# Mutating a nanobody against a YmaF family protein

The target was a YmaF family protein from Bacillaceae, possibly a single domain of it.

Target sequence: MECTRQPLQIPHAHFFQGVTEMKEGHFHNLTGFSKPLNGNSYDGHFHYIEGLTTFDNQHYHRYYAKTGPPIPMLDGSHYHLFFGKSYRNYTDSEPTQFGGVVYSQQQRPVHQHFYSGRTSGPIGY

Starting nanobody: QVQLVESGGGLAKPGGSLRLSCVATGTILRLLIAGWYRQAPGKDRELVAEIFSGGLINYADSVKGRFTISRDDAKNAVYLQMSDLKSEDTAVYYCNIFALLRRGGDDRAYLYWGQGTRVTVSS

Modelled complex:
């Protein structure tokens, strides 16, 4: 028996799903696809996730995080868990354009949300 | 040290009901994600239900409409109400909890598993 044999690392990504904590009377959902990389269920790899939350309570937050390591499943696949703290919401005393979006004139408290979620199994080419 | 205490398993008749409980002991800052998995003999462990801190819930297709997951953050507990039980629901049921803890000035998240509670649905 070869004790040093390792599974191949293959290119893949994951769909992810998560939610923020309730804060300031609202919460947001997070969905998207992780950044891809080569990995397997046992190599300690992680993925970056990033994006915009859903638009709720007339705003959104950006987020960026690393997942935790792969959590193996018995079918040989894996998933990842993640948590993080969103970036602050934008506040406008004047109309501004960011990424082609004109933000509301309404004042609202600057805040952040903790969020958490998990990924699907591997998806890829 | 966090430990998960599962209870509520046992023997049920087809069409019957059971309620599983899982309580985390120890100090956690926040319960992020909790879930129930099951493993029947000779089969892979599968997700049954999971619930996020924001209230998002996912169910396996095989249990939708029959099982309900819930959580009590004040007690650091998660529950699975199982109704309309079928013989294919026979398995060892495991809870898991993804929790935020304070460690050395940092907040870190950890995944914990229970030891399992057996559910048997006799035909």
């Amino acid at each position: 028996m070869e004790c040093t044999r390792q599974p191949l690392q293959i290119p893949h990504a994951h769909f992810f799903q998560g939610v923020t904590e309730m804060k300031e009377g609202h919460f947001h959902n997070l969905t998207g696809f992780s950044k891809p990389l080569n990995g397997n269920s046992y190599d300690g790899h992680f993925h970056y996730i990033e994006g915009l939350t859903t638009f709720d309570n007339q705003h959104y937050h950006r987020y960026y995080a690393k997942t935790g390591p792969p959590i193996p499943m018995l079918d040989g696949s894996h998933y990842h868990l993640f948590f993080g703290k969103s970036y602050r919401n934008y506040t406008d005393s004047e109309p501004t354009q960011f990424g082609g979006v004109v933000y509301s004139q309404q004042q609202r408290p600057v805040h952040q949300h903790f969020y958490s979620g998990r990924t699907s199994g591997p998806i890829g080419y | 040290q966090v430990q998960l205490v599962e209870s509520g398993g046992g023997l049920a008749k087809p069409g019957g009901s059971l309620r599983l409980s899982c309580v985390a002991t120890g100090t956690i800052l926040r319960l992020l994600i909790a879930g129930w998995y099951r493993q029947a003999p000779g089969k892979d462990r599968e997700l049954v239900a999971e619930i996020f801190s924001g209230g998002l819930i996912n169910y396996a297709d095989s249990v939708k409409g029959r099982f309900t997951i819930s959580r009590d953050d004040a007690k650091n507990a998660v529950y699975l109400q199982m109704s309309d039980l079928k013989s294919e629901d026979t398995a060892v049921y495991y809870c898991n909890i993804f929790a935020l803890l304070r460690r050395g000035g940092d907040d870190r998240a950890y995944l914990y598993w229970g030891q399992g509670t057996r559910v048997t649905v006799s035909s």

The site lay mostly on the target's strands, including Val19, Thr20, Ile71, Leu81 to Phe83, Phe114 to Ser116 and Arg118, with loops adding residues such as Glu21 and Phe27. Numbering is sequential along each chain, rather than following an antibody scheme.

Each step mutated the template, meaning the best design so far, in its binding loops: CDR1, CDR2 and CDR3. All structures and binding changes were computed, not measured.

## Step 1: methionine, isoleucine, asparagine and tyrosine in place of Ala34, Ser53, Gly54 and Phe98

With these mutations, the nanobody was predicted to bind better, and it became the template. In CDR2, Ser53 and Gly54 had only grazed the target. The larger Ile53 rested against target Val19, Thr20, Glu21 and Phe114, while Asn54 met Val19, Glu21 and Phe27. In CDR3, Tyr98 kept phenylalanine's place on target Leu81 and Phe82, and Met34 in CDR1 made no lasting contact.

Nanobody Leu32 gained a backbone hydrogen bond to target Ser116, while framework Tyr37 lost its hydrogen bond to target Arg118. Fuller CDR2 packing plausibly helped, though this step could not separate the mutations.

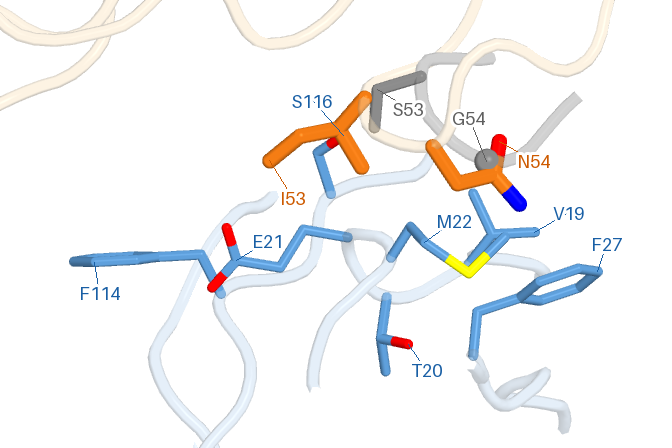
Isoleucine and asparagine in place of Ser53 and Gly54 near target Val19, Glu21 and Phe27, with old side chains gray, new ones orange and target residues blue. Only one of the repeated predictions is pictured each time, with dashes for its possible hydrogen bonds; a bond that most other predictions lack is treated as absent in the text.

## Step 2: alanine in place of Asn54

The predicted effect of this CDR2 mutation was negative, so asparagine stayed. Alanine still touched target Val19 and Phe27 but no longer reached Glu21, and neighboring Ile53 lost target Val19 and Phe114. The longer, polar asparagine may have better suited a spot where hydrophobic and charged residues met.

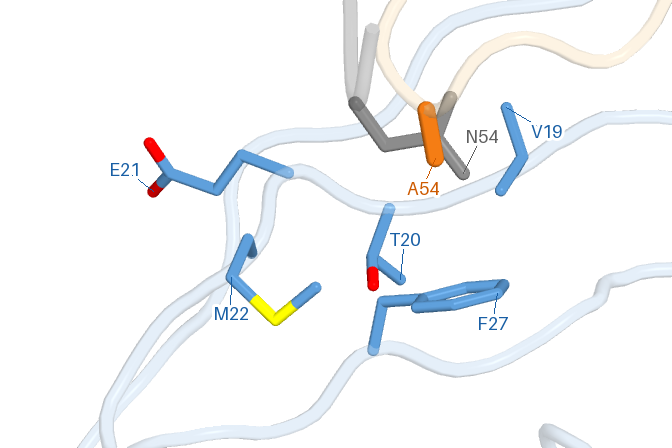
Alanine in place of Asn54, beside target Val19, Glu21 and Phe27.

## Step 3: serine in place of Ile53

Restoring serine was predicted to make binding far worse, and the template kept isoleucine. Packing against target Val19, Thr20, Glu21 and Phe114 gave way to a glancing touch on Ser116, and nanobody Leu32 lost its backbone hydrogen bond. This isolated one mutation from step 1 and suggested that a small polar side chain could not cover the surface that isoleucine buried.

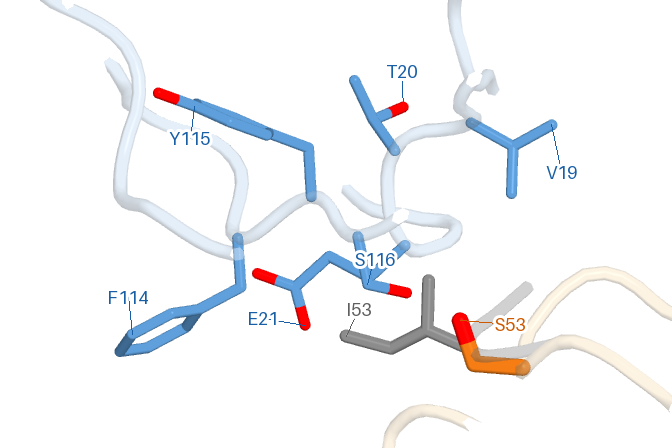
Serine in place of Ile53, with target Val19, Thr20, Glu21, Phe114 and Ser116.

## Step 4: alanine, serine, glycine and proline in place of Met34, Ile53, Asn54 and Ala99

This combination had a strongly negative predicted effect and was dropped. The variant could not be placed reliably on the target, leaving no new contacts to read. Nanobody Met34 and Ala99 had lacked steady target partners, whereas Ile53 and Asn54 had covered the patch around target Val19. Losing that cover was a likely cause, although proline could also have distorted CDR3.

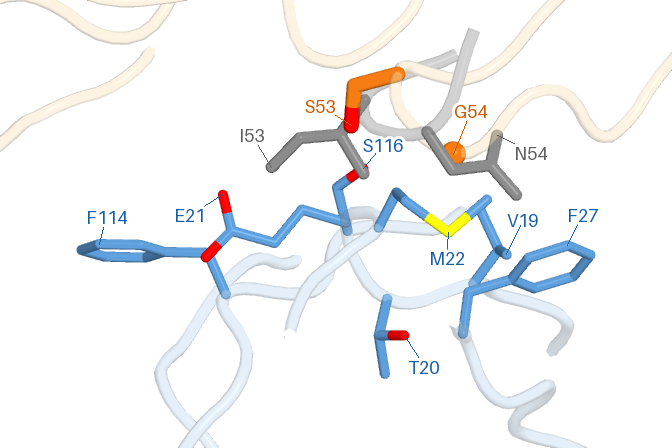
Serine and glycine in place of Ile53 and Asn54, near target Val19, Glu21 and Phe27.

## Step 5: aspartate in place of Tyr98

The aspartate variant was predicted to bind far worse, so tyrosine remained. Its ring had lain against target Leu81 and Phe82, and without it no dependable pose emerged. A short, charged side chain is costly to bury and was probably a poor match for those hydrophobic residues.

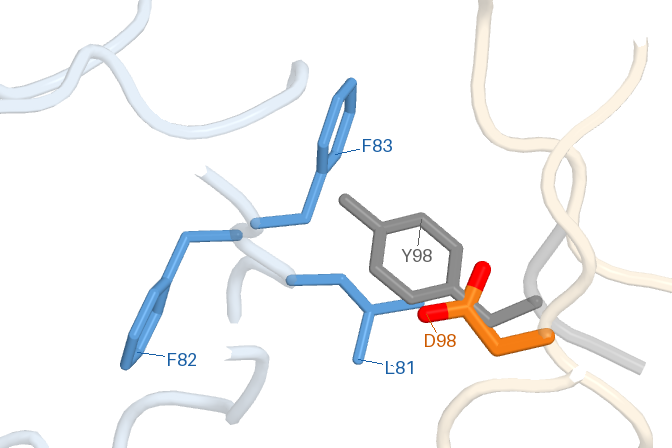
Aspartate in place of Tyr98, by target Leu81, Phe82 and Phe83.

## Step 6: alanine, tryptophan, serine and alanine in place of Arg30, Tyr98, Asp107 and Leu111

Predicted binding was far worse, and the template stood. In CDR1, Arg30 had formed a salt bridge with target Glu21 and leaned on Phe114. In CDR3, Tyr98 and Leu111 had shared target Leu81, while Asp107 only brushed Phe83. The variant's position was uncertain. The alanines may have removed useful contacts, or tryptophan may have been too bulky, but no single mutation could be blamed.

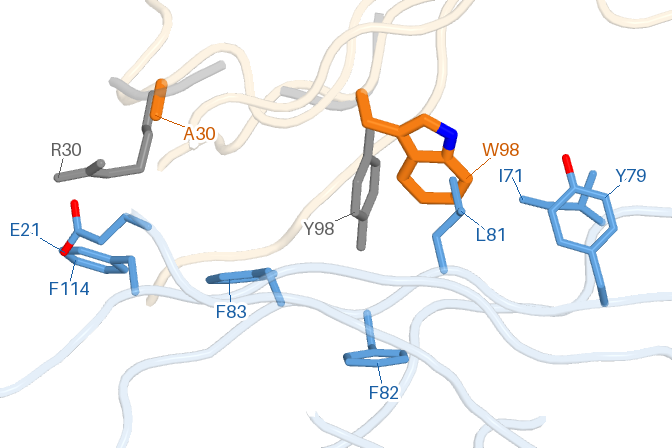
Tryptophan and alanine in place of Tyr98 and Arg30, overlaid on the template's pose near target Glu21, Leu81, Phe82 and Phe114.

## Step 7: leucine in place of Phe52

Here the predicted effect was positive, and leucine joined the template. Both side chains sat against target Val19, but with leucine in CDR2, adjacent Ile53 also reached target Tyr115 and Ser116. Perhaps the smaller hydrophobic residue let the loop settle closer. The gain came despite CDR1 losses: Arg30 left target Phe114, and Leu32 lost its packing and hydrogen bond with target Ser116.

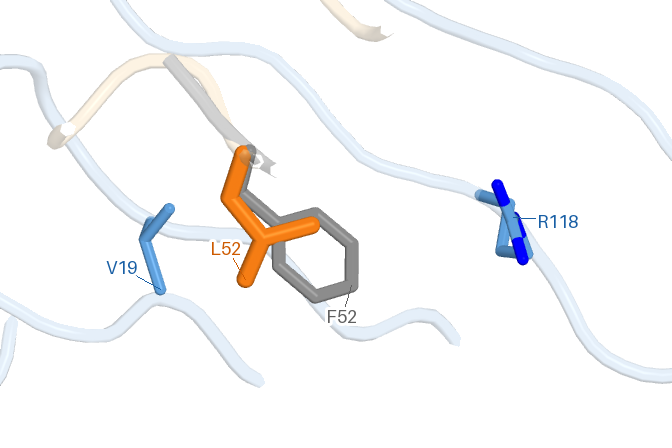
Leucine in place of Phe52, with target Val19 and Arg118.

## Step 8: lysine, phenylalanine, alanine and glutamate in place of Arg30, Ile33, Ile53 and Asn54

This variant was predicted to bind far worse and was set aside, with no trustworthy pose. Nanobody Arg30 had paired with target Glu21, and Ile33 had touched target Ser116 and Gly117. Alanine probably gave up much of Ile53's broad packing, and glutamate at 54 may have repelled target Glu21, though neither idea was tested alone.

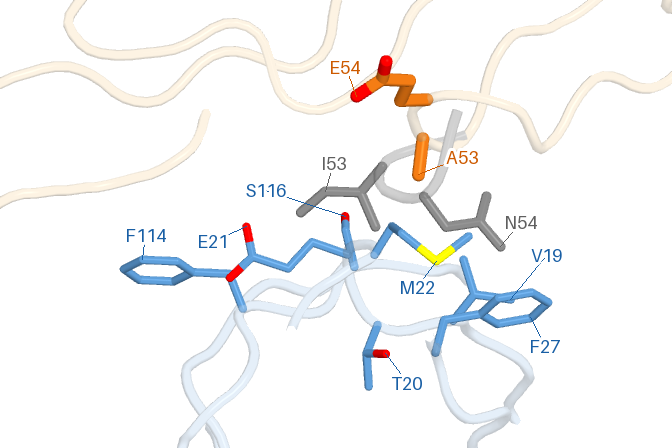
Alanine and glutamate in place of Ile53 and Asn54, superimposed on the template's pose near target Val19, Glu21 and Phe27.

## Step 9: glutamine, leucine, arginine and valine in place of Arg30, Ile53, Asn54 and Leu111

Together these had a large negative predicted effect, and none was kept. No reliable complex was available to explain it. Glutamine removed the charge that had paired with target Glu21, valine shortened a side chain that had reached target Ile71 and Leu81, and leucine and arginine reshaped CDR2 where it had met target Val19. Any of these could have contributed.

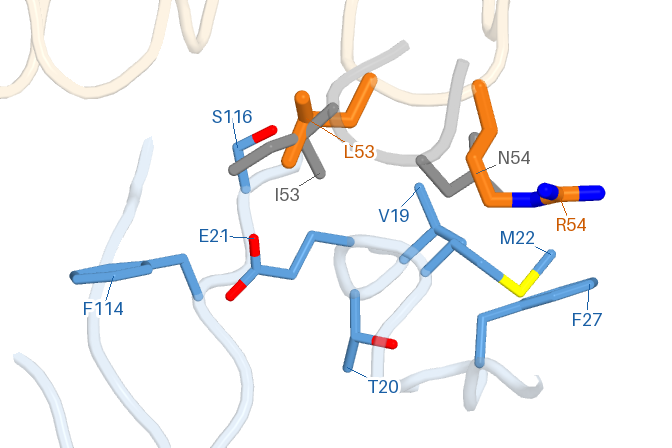
Leucine and arginine in place of Ile53 and Asn54, beside target Val19, Glu21, Phe27 and Phe114.

## Step 10: leucine in place of Arg30

Predicted binding was about unchanged, and the template retained arginine. The salt bridge to target Glu21 disappeared, but leucine settled against target Phe114, and nanobody Leu32 regained its backbone hydrogen bond to target Ser116. These gains may have offset the lost charge pair.

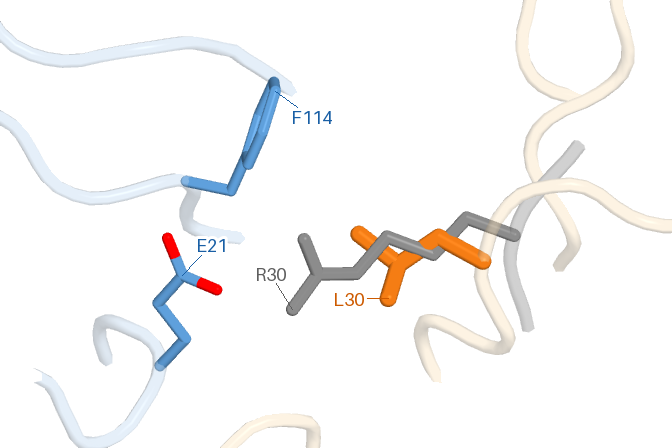
Leucine in place of Arg30, near target Glu21 and Phe114.

## Step 11: glycines in place of Leu32 and Glu50, isoleucine and arginine in place of Leu52 and Leu56

The resulting nanobody was predicted to bind worse and was not carried forward. Gly32 only skimmed target Phe83, where leucine had packed, and Gly50 gave up the salt bridge to target Arg118. Ile52 stayed on target Val19, which Arg56 also met, whereas Leu56 had touched target Phe27. Nanobody Asn54 lost target Glu21 and Phe27. The glycines were plausible culprits, since they remove side chains and loosen loops, but neither was isolated.

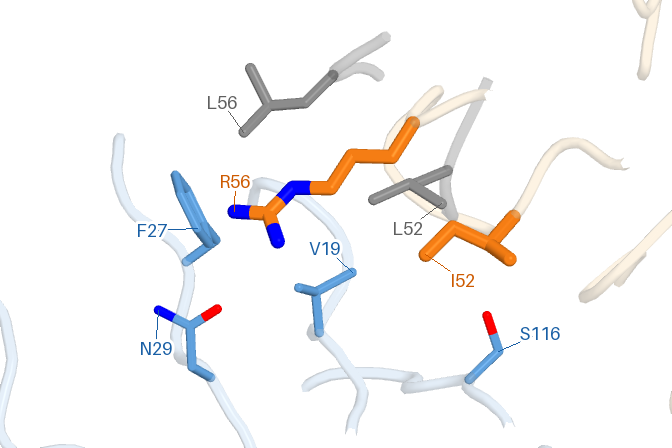
Arginine and isoleucine in place of Leu56 and Leu52, with target Val19, Phe27, Asn29 and Ser116.

## Step 12: valine in place of Leu100

With valine in CDR3, the design was predicted to bind better and became the template. Like leucine, valine lay against target Phe83. Elsewhere, nanobody Arg30 regained target Phe114, while Ile33 lost target Ser116. Valine favors an extended backbone and might have steadied the loop, but the contacts did not clearly explain the gain.

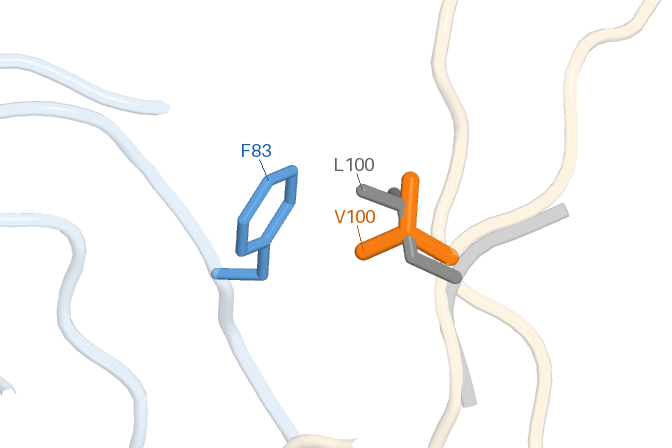
Valine in place of Leu100, next to target Phe83.

## Step 13: isoleucine, glycine, lysine and serine in place of Arg30, Leu32, Ile53 and Tyr98

The predicted effect was strongly negative, leaving the template as it was. By this point, nanobody Tyr98 had been covering target Leu81, Phe82 and Phe83 and hydrogen bonding to the Phe82 backbone, with Leu32 also on target Phe83. The variant had no convincing pose. Shrinking both residues, removing Arg30's salt bridge and putting a charge at 53 probably disturbed all three loops.

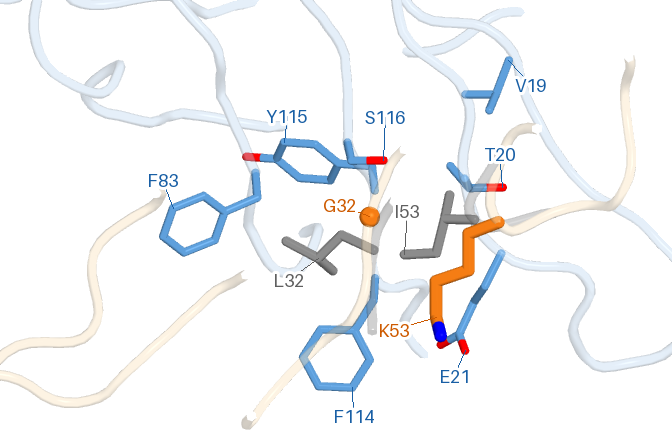
Lysine and glycine in place of Ile53 and Leu32, near target Val19, Glu21, Phe83 and Phe114.

## Step 14: glycine in place of Asn54

Returning to glycine was predicted to make binding far worse, so Asn54 stayed. Its contacts with target Val19, Glu21 and Phe27 were replaced by a faint touch on Thr20. Nanobody Ile53 also lost target Thr20 and Phe114, and Tyr98 lost its hydrogen bond. Together with step 2, this suggested that asparagine both supplied contacts and helped position its neighbor.

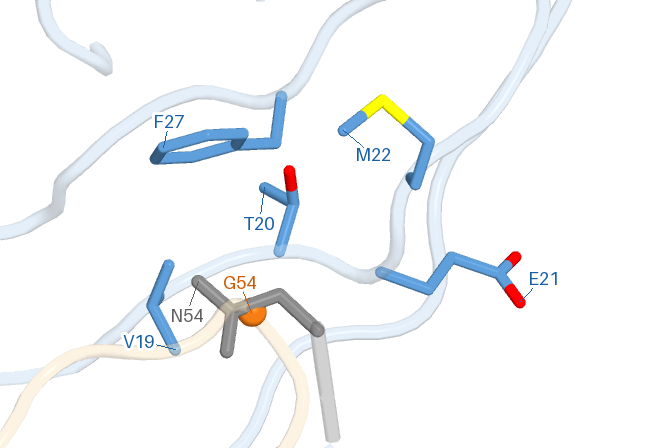
Glycine in place of Asn54, by target Val19, Thr20, Glu21 and Phe27.

## Step 15: isoleucine in place of Tyr98

This mutation had a large negative predicted effect and was discarded. Isoleucine held only target Phe83, losing Leu81, Phe82 and the hydrogen bond. The nanobody shifted: its Asp106 found a salt bridge with target Lys85, but Leu32 came off target Phe83 and Leu52 off target Val19. Hydrophobicity alone seemed insufficient here without the reach of a flat ring.

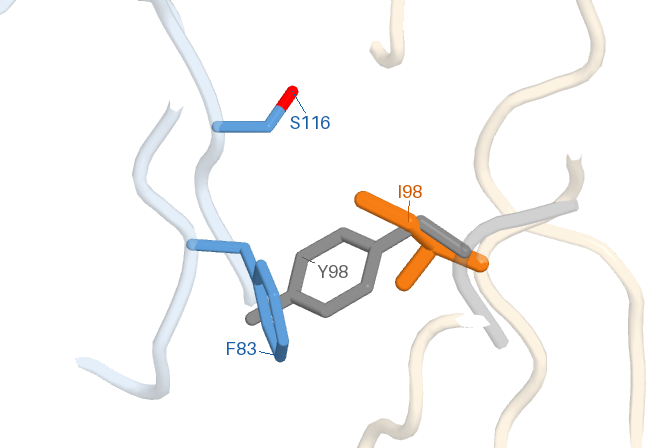
Isoleucine in place of Tyr98 near target Phe83 and Ser116, with the template overlaid on the new pose.

## Step 16: glycine in place of Ala109

The predicted effect was roughly neutral, and alanine was retained. Its methyl group in CDR3 had rested on target Phe83, which glycine hardly reached. That contact apparently mattered little, perhaps because nanobody Leu32, Tyr98 and Val100 also met the same residue.

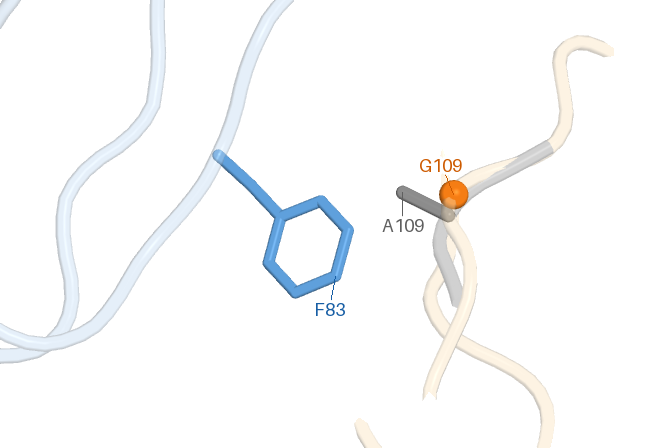
Glycine in place of Ala109, beside target Phe83.

## Step 17: serine in place of Arg30

The serine variant was predicted to bind worse, so arginine remained. Arginine had both paired with target Glu21 and lain against Phe114, while serine found no steady partner. Since leucine had been tolerated, this position seemed to need a side chain large enough to engage at least one of them.

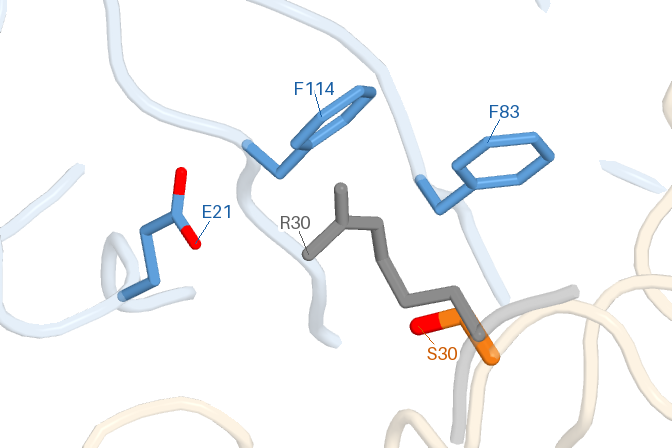
Serine in place of Arg30, with target Glu21, Phe83 and Phe114.

## The final design

The best design was the template from step 12: QVQLVESGGGLAKPGGSLRLSCVATGTILRLLIMGWYRQAPGKDRELVAEILINGLINYADSVKGRFTISRDDAKNAVYLQMSDLKSEDTAVYYCNIYAVLRRGGDDRAYLYWGQGTRVTVSS

It carried methionine in place of Ala34, leucine in place of Phe52, isoleucine in place of Ser53, asparagine in place of Gly54, tyrosine in place of Phe98 and valine in place of Leu100. It was predicted to bind far better than the starting nanobody, with moderate confidence in the modelled interface.

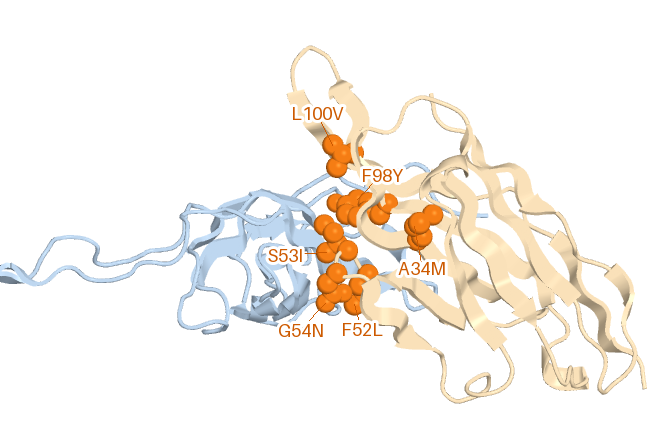
The final complex, with the target pale blue, the nanobody pale orange and side chains that differ from the start as orange spheres.

## What this target wants from a binder

The predictions favored covering two largely hydrophobic patches. Around target Val19, Phe27 and Phe114, they preferred a CDR2 with leucine rather than phenylalanine at 52, a branched hydrophobic isoleucine at 53 and a polar asparagine at 54. Along target Leu81 to Phe83, they preferred aromatic tyrosine at nanobody position 98 and compact valine at 100, with Leu32 and Leu111 packing nearby. Neither Met34 nor tyrosine's advantage over phenylalanine was tested alone.

Salt bridges joined nanobody Arg30 to target Glu21 and nanobody Glu50 to target Arg118. The first could be traded for leucine's hydrophobic contact, while the second was only removed alongside other mutations.

The predictions argued against serine at 30 or 53, alanine or glycine at 54, and aspartate or isoleucine at 98. Above all, they favored preserving the side chains at 53, 54 and 98, where a single mutation could bring a large loss in predicted binding.